The site on this YCII-related domain-containing protein from Nocardioides poses a mixed chemical problem. Its helices and strands present hydrophobic side chains among acidic and basic ones, so an antibody must cover nonpolar surface while leaving charged groups paired or in water.

Target sequence: MNFLLLLGGPDHHDRWDALSKDERDQAHADFIAFEKALVERGTRLAGDAVGRPETARTIHTDGTVTEGPFAESVEQLGGFILIDVPTIDDATELADLLPKRFATEIRPCLEVKLS

Starting antibody Fv: VH: QVQLQESGPGLVKPSETLSLTCTVSGGSINSDDVYWGWIRQPPGKGLEWIGSIHSSGGKNYNPSLKSRVTISVDTSKNQFSLKMNSMTAADTAVYYCAREDYIEGPENEKLQYKVFAYWGQGTLVTVSS VL: QSALTQPPSVSGAPGQRVAISCTGSSADSGYFGFVHWYQQLPRTAPKLLIYGDDNRPSGVPDRFSGSQSGTSASLVITGLQPEDEADYFCQSIGFLSSRQVFGTGTKVTVL

Numbering runs sequentially along each chain. All structures and binding outcomes here come from computation, and none has been measured.

## Mutant 1

Heavy-chain Tyr102 goes to Val and Leu111 to Asn, with light-chain Phe95 to Leu and Ser98 to Val. On the target, the tyrosine contacts Ile32 and Lys36 and hydrogen-bonds to Glu35, the original leucine meets Asp25, the phenylalanine covers His28 and Phe31, and the serine bonds to Arg44.

The combination is computed to be unfavorable. The bonds to target Glu35 and Arg44 disappear, while heavy-chain Asn111 and light-chain Leu95 keep their predecessors' partners. Losing the tyrosine's reach may contribute.

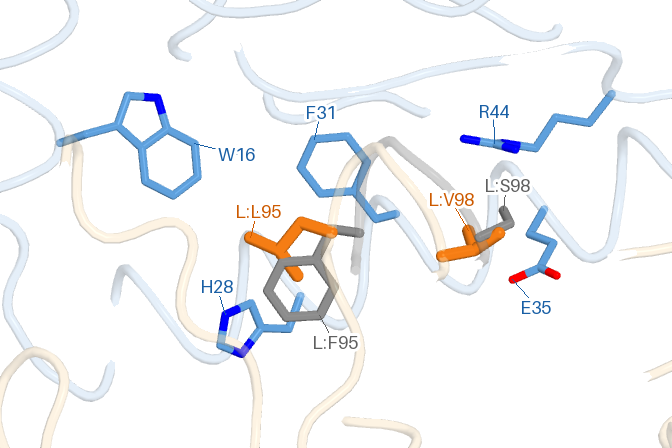
Light-chain Phe95 to Leu and Ser98 to Val, old side chains gray and new orange, with target Trp16, His28, Phe31 and Arg44 in blue. The close-ups each come from a single predicted structure, whose polar contacts are dashed; the text counts only contacts that most of the models share.

## Mutant 2

Heavy-chain Asp33 to Asn accompanies light-chain Leu96 to His and Arg99 to Gly. The aspartate and arginine form salt bridges with target Lys36 and Asp48, respectively; the leucine rests against target Phe31, Asp48, Ala49 and Ile81.

This mutant underperforms in silico. Both bridges vanish, and the histidine sits against target Leu7 and Phe31, where a polar ring is plausibly costly to bury.

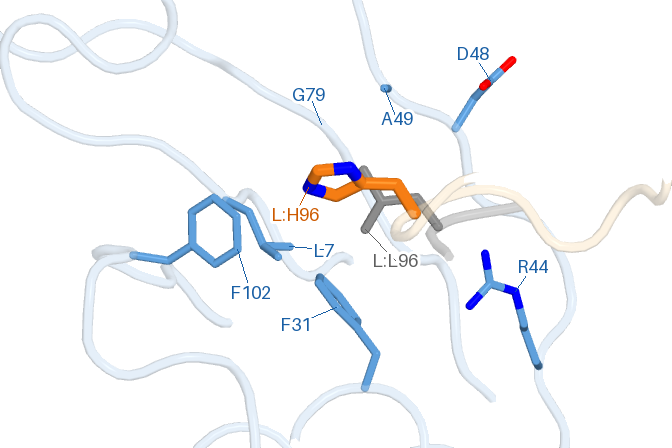
Light-chain Leu96 to His among target Leu7, Phe31, Asp48 and Ala49.

## Mutant 3

The substitutions are heavy-chain Ser56 to Asp and Tyr113 to Met, plus light-chain Ser97 to Ile and Arg99 to Gly. In order, the old residues bond to the backbone of target Val39, graze His28, bond to Arg44 and pair with Asp48.

The result is a predicted loss. Light-chain Ile97 keeps its backbone bond to target Arg44, but the other interactions fade. Aspartate cannot donate a hydrogen bond as serine does, which may matter.

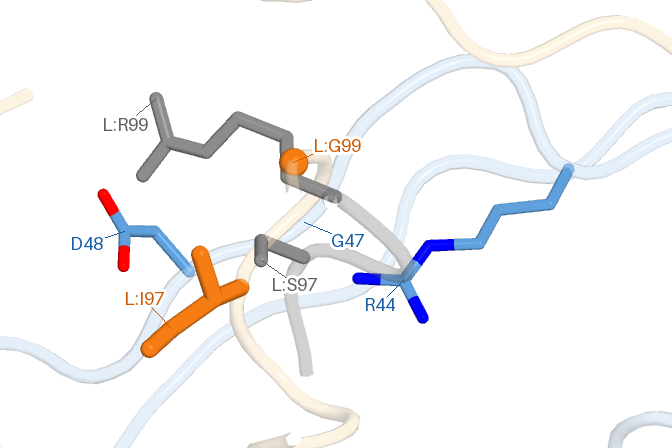
Light-chain Ser97 to Ile and Arg99 to Gly beside target Arg44, Gly47 and Asp48.

## Mutant 4

Light-chain Gly30, which only skims target Trp16 and Asp17, changes to Arg.

The substitution is predicted to be advantageous and enters the parent sequence. The arginine forms a salt bridge with target Asp17, and its backbone bonds to target Arg24. The added reach seems to outweigh nearby positive charge on target Arg52 and a lost bridge between heavy-chain Asp33 and target Lys36.

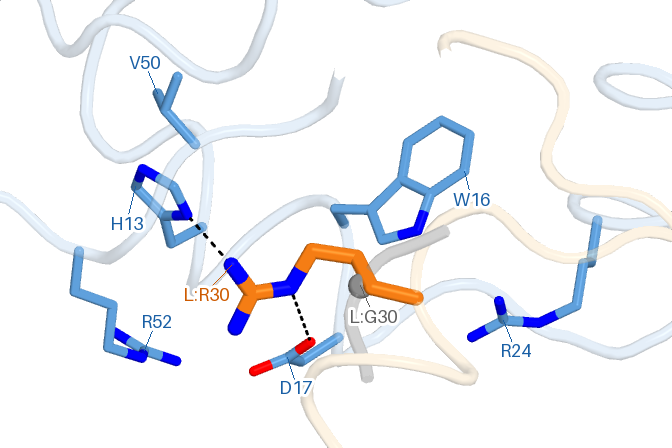
Light-chain Gly30 to Arg with target Trp16, Asp17, Arg24 and Arg52.

## Mutant 5

Heavy-chain His54, which lies against target Val39, changes to Phe.

In silico, the mutant underperforms. The new ring still meets only that valine, and heavy-chain Asn60 loses a bond to target Arg44. Since the bridge to target Lys36 also returns, the contacts offer no clear explanation.

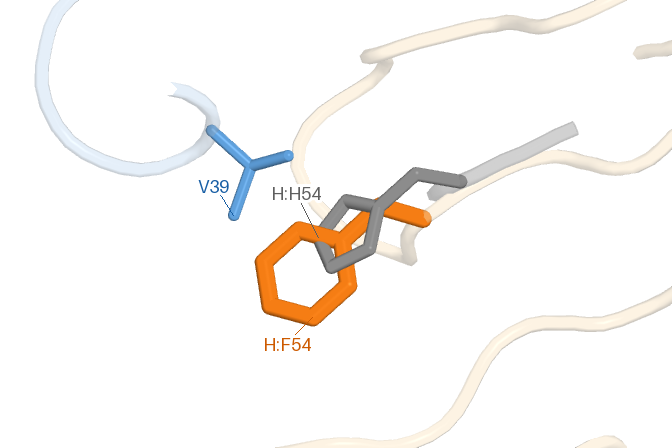
Heavy-chain His54 to Phe beside target Val39.

## Mutant 6

Heavy-chain His54 to Tyr and Gly58 to Ser join light-chain Leu96 to Phe and Ser98 to Gly. The old residues respectively contact target Val39, brush Thr43, occupy the pocket by Phe31 and bond to Arg44.

The set is computed to be favorable, and all four are carried forward. Heavy-chain Tyr54 bonds to target Glu40, and heavy-chain Ser58 to target Thr43 and the Gly42 backbone. Light-chain Phe96 adds target Leu7, Phe80 and Phe102, while light-chain Gly98 gives up its predecessor's bond. The new polar contacts may help, but no substitution can be credited alone.

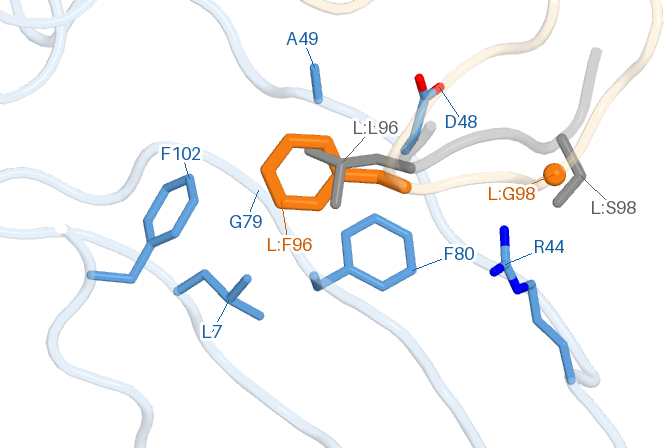
Light-chain Leu96 to Phe and Ser98 to Gly with target Leu7, Arg44, Phe80 and Phe102.

## Mutant 7

Heavy-chain Asp33 goes to Gln and Tyr54 to Thr, with light-chain Phe96 to Ile. The aspartate pairs with target Lys36, the tyrosine contacts target Val39 and Glu40, and the phenylalanine fills the pocket.

A predicted gain makes this the parent sequence. The glutamine meets target Glu40, the threonine keeps Val39, and the isoleucine retains Leu7, Phe31 and Ile81. The pose shifts, letting heavy-chain Ser56 bond to target Gly42 and Thr43, and heavy-chain Ser58 to the backbone of target Arg44. Smaller side chains may permit this seating.

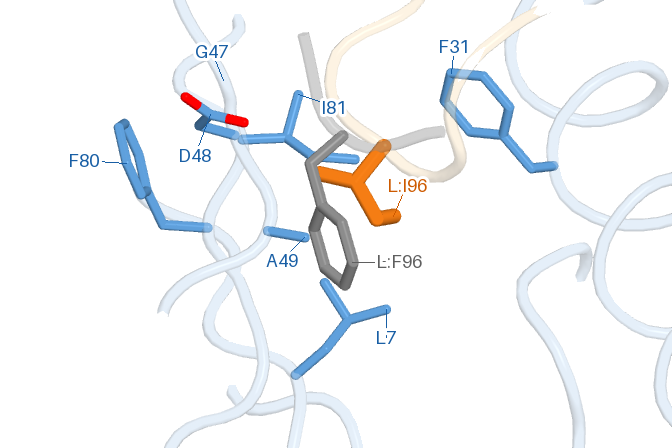
Light-chain Phe96 to Ile among target Leu7, Phe31, Ala49 and Ile81.

## Mutant 8

Heavy-chain Tyr35 to Lys comes with light-chain Asp28 to Arg, Arg30 to Tyr and Gly98 to Ala. The original tyrosine covers target Glu35 and Val39, and light-chain Arg30 now bonds to target His13 and leans on Trp16. The aspartate grazes target Trp16, and the glycine Phe31 and Arg44.

The combination is predicted to be severely damaging. No reliable pose emerges, so contacts cannot explain it, though replacing two engaged side chains while adding positive charge is a possible cause.

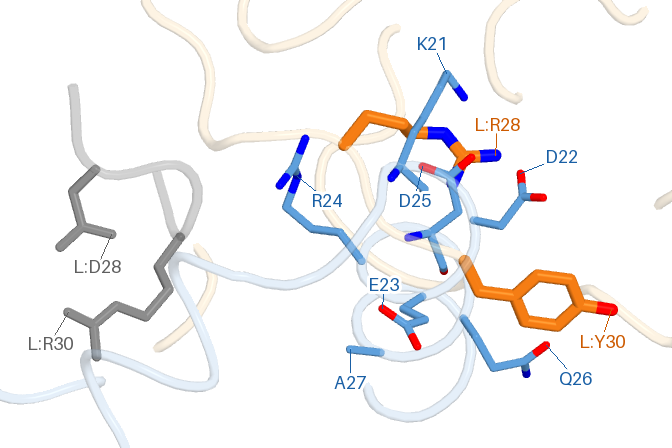
Light-chain Arg30 to Tyr and Asp28 to Arg, overlaid on the parent pose, with target Lys21 through Ala27.

## Mutant 9

Light-chain Gly33, in faint contact with target His28, changes to Leu.

This is computed to be unfavorable, although the leucine reaches target Trp16 and His28 and its backbone bonds to Arg24. Heavy-chain Gln112 leaves target Ile32 and Ala33, suggesting that the added bulk disturbs the fit of the heavy-chain loop.

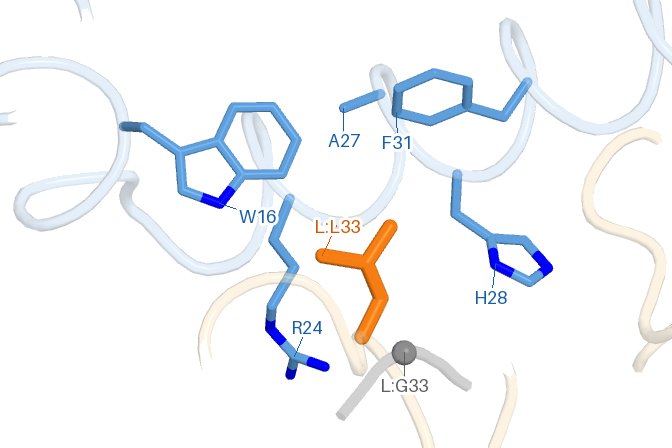
Light-chain Gly33 to Leu with target Trp16, Arg24 and His28.

## Mutant 10

Heavy-chain Tyr113 to Gly joins light-chain Ser29 to Tyr, Phe34 to Ile and Arg99 to Leu. In order, the old residues graze target Ile32, bond to Trp16, span Asp25, His28 and Ala29, and pair with Asp48.

The outcome is a predicted loss. The hydrogen bond and salt bridge disappear, and the isoleucine reaches only target His28. Reduced coverage of the helix may contribute.

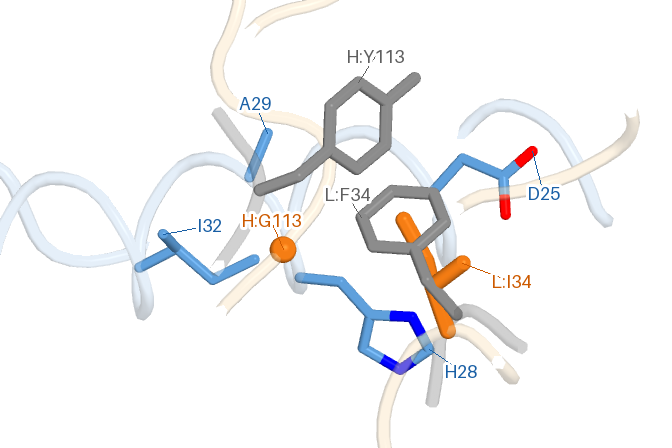
Light-chain Phe34 to Ile and heavy-chain Tyr113 to Gly with target Asp25, His28, Ala29 and Ile32.

## Mutant 11

Heavy-chain Tyr113 goes to Trp, with light-chain Arg30 to Phe, Phe34 to Val and Phe95 to Val. The tyrosine skims target Ile32, and the arginine holds His13 and Trp16. Both original phenylalanines lie on the helix around target His28, the second extending to Trp16 and Pro99.

These substitutions are predicted to be damaging. The new tryptophan gains target Asp25 and His28, but light-chain Phe30 finds no steady partner and both valines cover less surface. The gain probably cannot repay those losses.

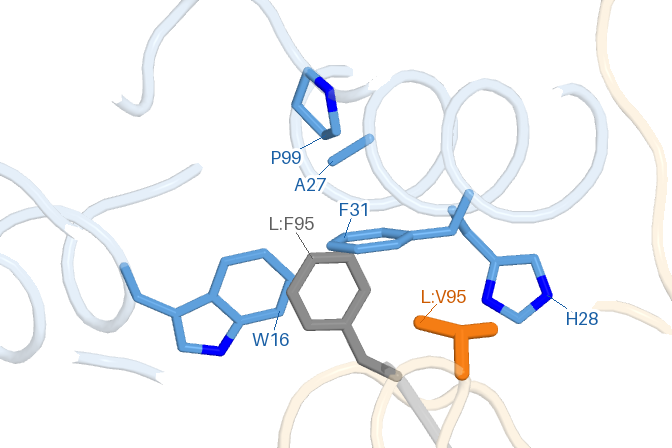
Light-chain Phe95 to Val with target Trp16, Ala27, His28, Phe31 and Pro99.

## Mutant 12

Light-chain Ile96, seated against target Leu7, Phe31, Asp48, Ala49 and Ile81, changes to Phe.

The predicted loss is large. The ring adds target Gly79 and Phe102, yet heavy-chain Ser56 loses its bonds to target Gly42 and Thr43. Extra bulk may unseat the heavy-chain loop. Isoleucine is clearly preferred in this background, so Mutant 6 may have gained despite its phenylalanine.

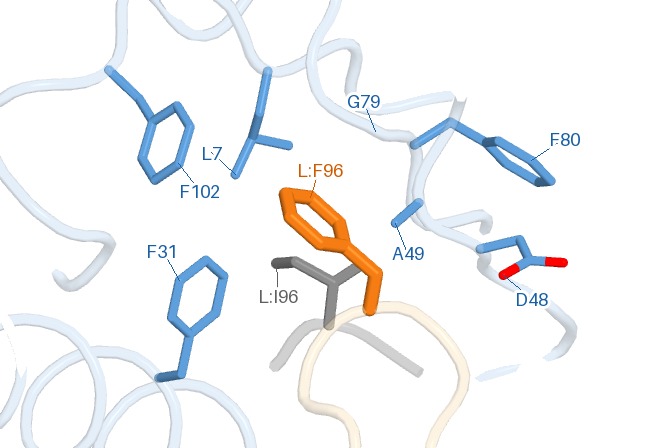
Light-chain Ile96 to Phe among target Leu7, Phe31, Gly79 and Phe102.

## Mutant 13

Heavy-chain Val34 to Ala and Lys114 to Ala accompany light-chain Arg30 to His and Ile96 to Asp. The valine brushes target Val39, the lysine pairs with Glu35, the arginine contacts His13 and Trp16, and the isoleucine fills the pocket.

The mutant is computed to be strongly unfavorable, and its placement is too uncertain to show contacts. Putting a carboxylate in a hydrophobic pocket is a likely cost, though it is not isolated.

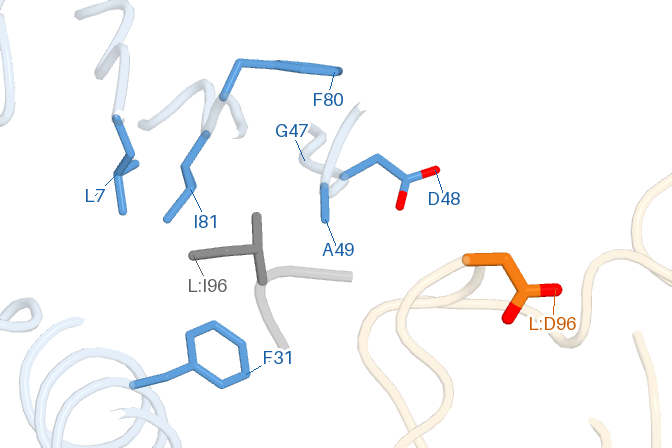
Light-chain Ile96 to Asp, overlaid on the parent pose, with target Leu7, Phe31, Asp48 and Ile81.

## Mutant 14

Light-chain Arg99, which forms a salt bridge with target Asp48, changes to Asp.

The reversal is predicted to be tolerated, with essentially no change, and the parent sequence stays. The aspartate makes no lasting target contact. The bridge apparently contributes little, perhaps because water competes for both charges, so the losses in Mutants 2, 3 and 10 may stem from their other substitutions.

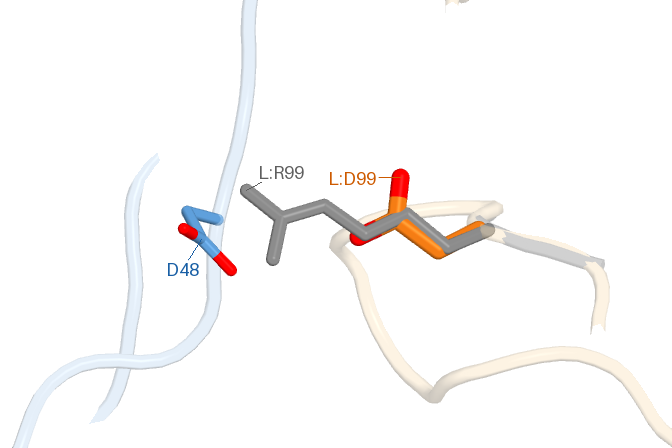
Light-chain Arg99 to Asp beside target Asp48.

## Mutant 15

Heavy-chain Ser58, which rests on target Arg44 and bonds to its backbone, changes to Thr.

This mutant underperforms greatly in silico. The threonine only grazes target Val39, Thr43 and Arg44, and heavy-chain Ser56 loses its bond to target Gly42. The extra methyl group probably prevents the close approach these hydrogen bonds need.

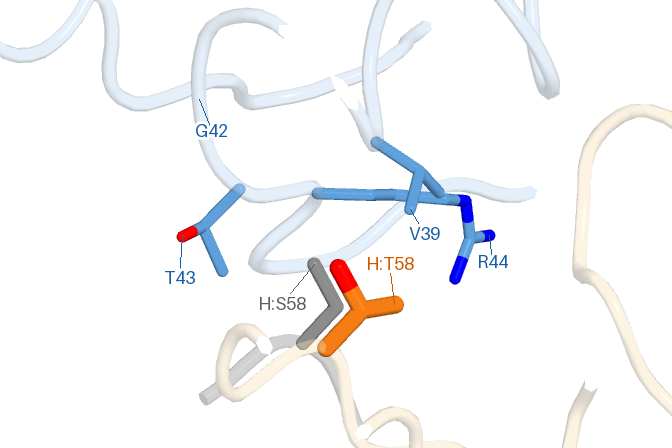
Heavy-chain Ser58 to Thr with target Val39, Gly42, Thr43 and Arg44.

## The resulting design

Mutant 7 is the overall best and far outperforms the starting antibody in silico, with a confidently modelled interface. It carries heavy-chain Asp33 to Gln, His54 to Thr and Gly58 to Ser, and light-chain Gly30 to Arg, Leu96 to Ile and Ser98 to Gly.

Final sequence: VH: QVQLQESGPGLVKPSETLSLTCTVSGGSINSDQVYWGWIRQPPGKGLEWIGSITSSGSKNYNPSLKSRVTISVDTSKNQFSLKMNSMTAADTAVYYCAREDYIEGPENEKLQYKVFAYWGQGTLVTVSS VL: QSALTQPPSVSGAPGQRVAISCTGSSADSRYFGFVHWYQQLPRTAPKLLIYGDDNRPSGVPDRFSGSQSGTSASLVITGLQPEDEADYFCQSIGFISGRQVFGTGTKVTVL

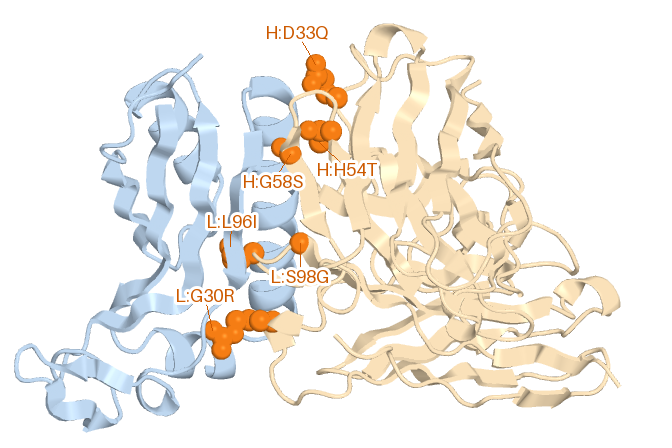
The whole final complex, target pale blue and binder pale orange, with side chains that differ from the start as orange spheres.

The predictions favor a medium-sized aliphatic residue, light-chain Ile96, in the pocket lined by target Leu7, Phe31 and Ile81. They also favor a small hydroxyl side chain, heavy-chain Ser58, against the backbone of target Arg44, and a long polar one, light-chain Arg30, near target His13 and Trp16.

Less direct evidence, from combined substitutions, supports keeping heavy-chain Ser56, heavy-chain Lys114 beside target Glu35, and aromatic cover of the helix by light-chain Phe34 and Phe95 and heavy-chain Tyr35 and Tyr102. The charge at light-chain position 99 appears dispensable.

In this pose, the predictions disfavor phenylalanine, and probably polar or charged groups, at light-chain position 96, along with extra bulk at light-chain Gly33 or heavy-chain Ser58. Added local contact seems useful only when the rest of the antibody stays seated.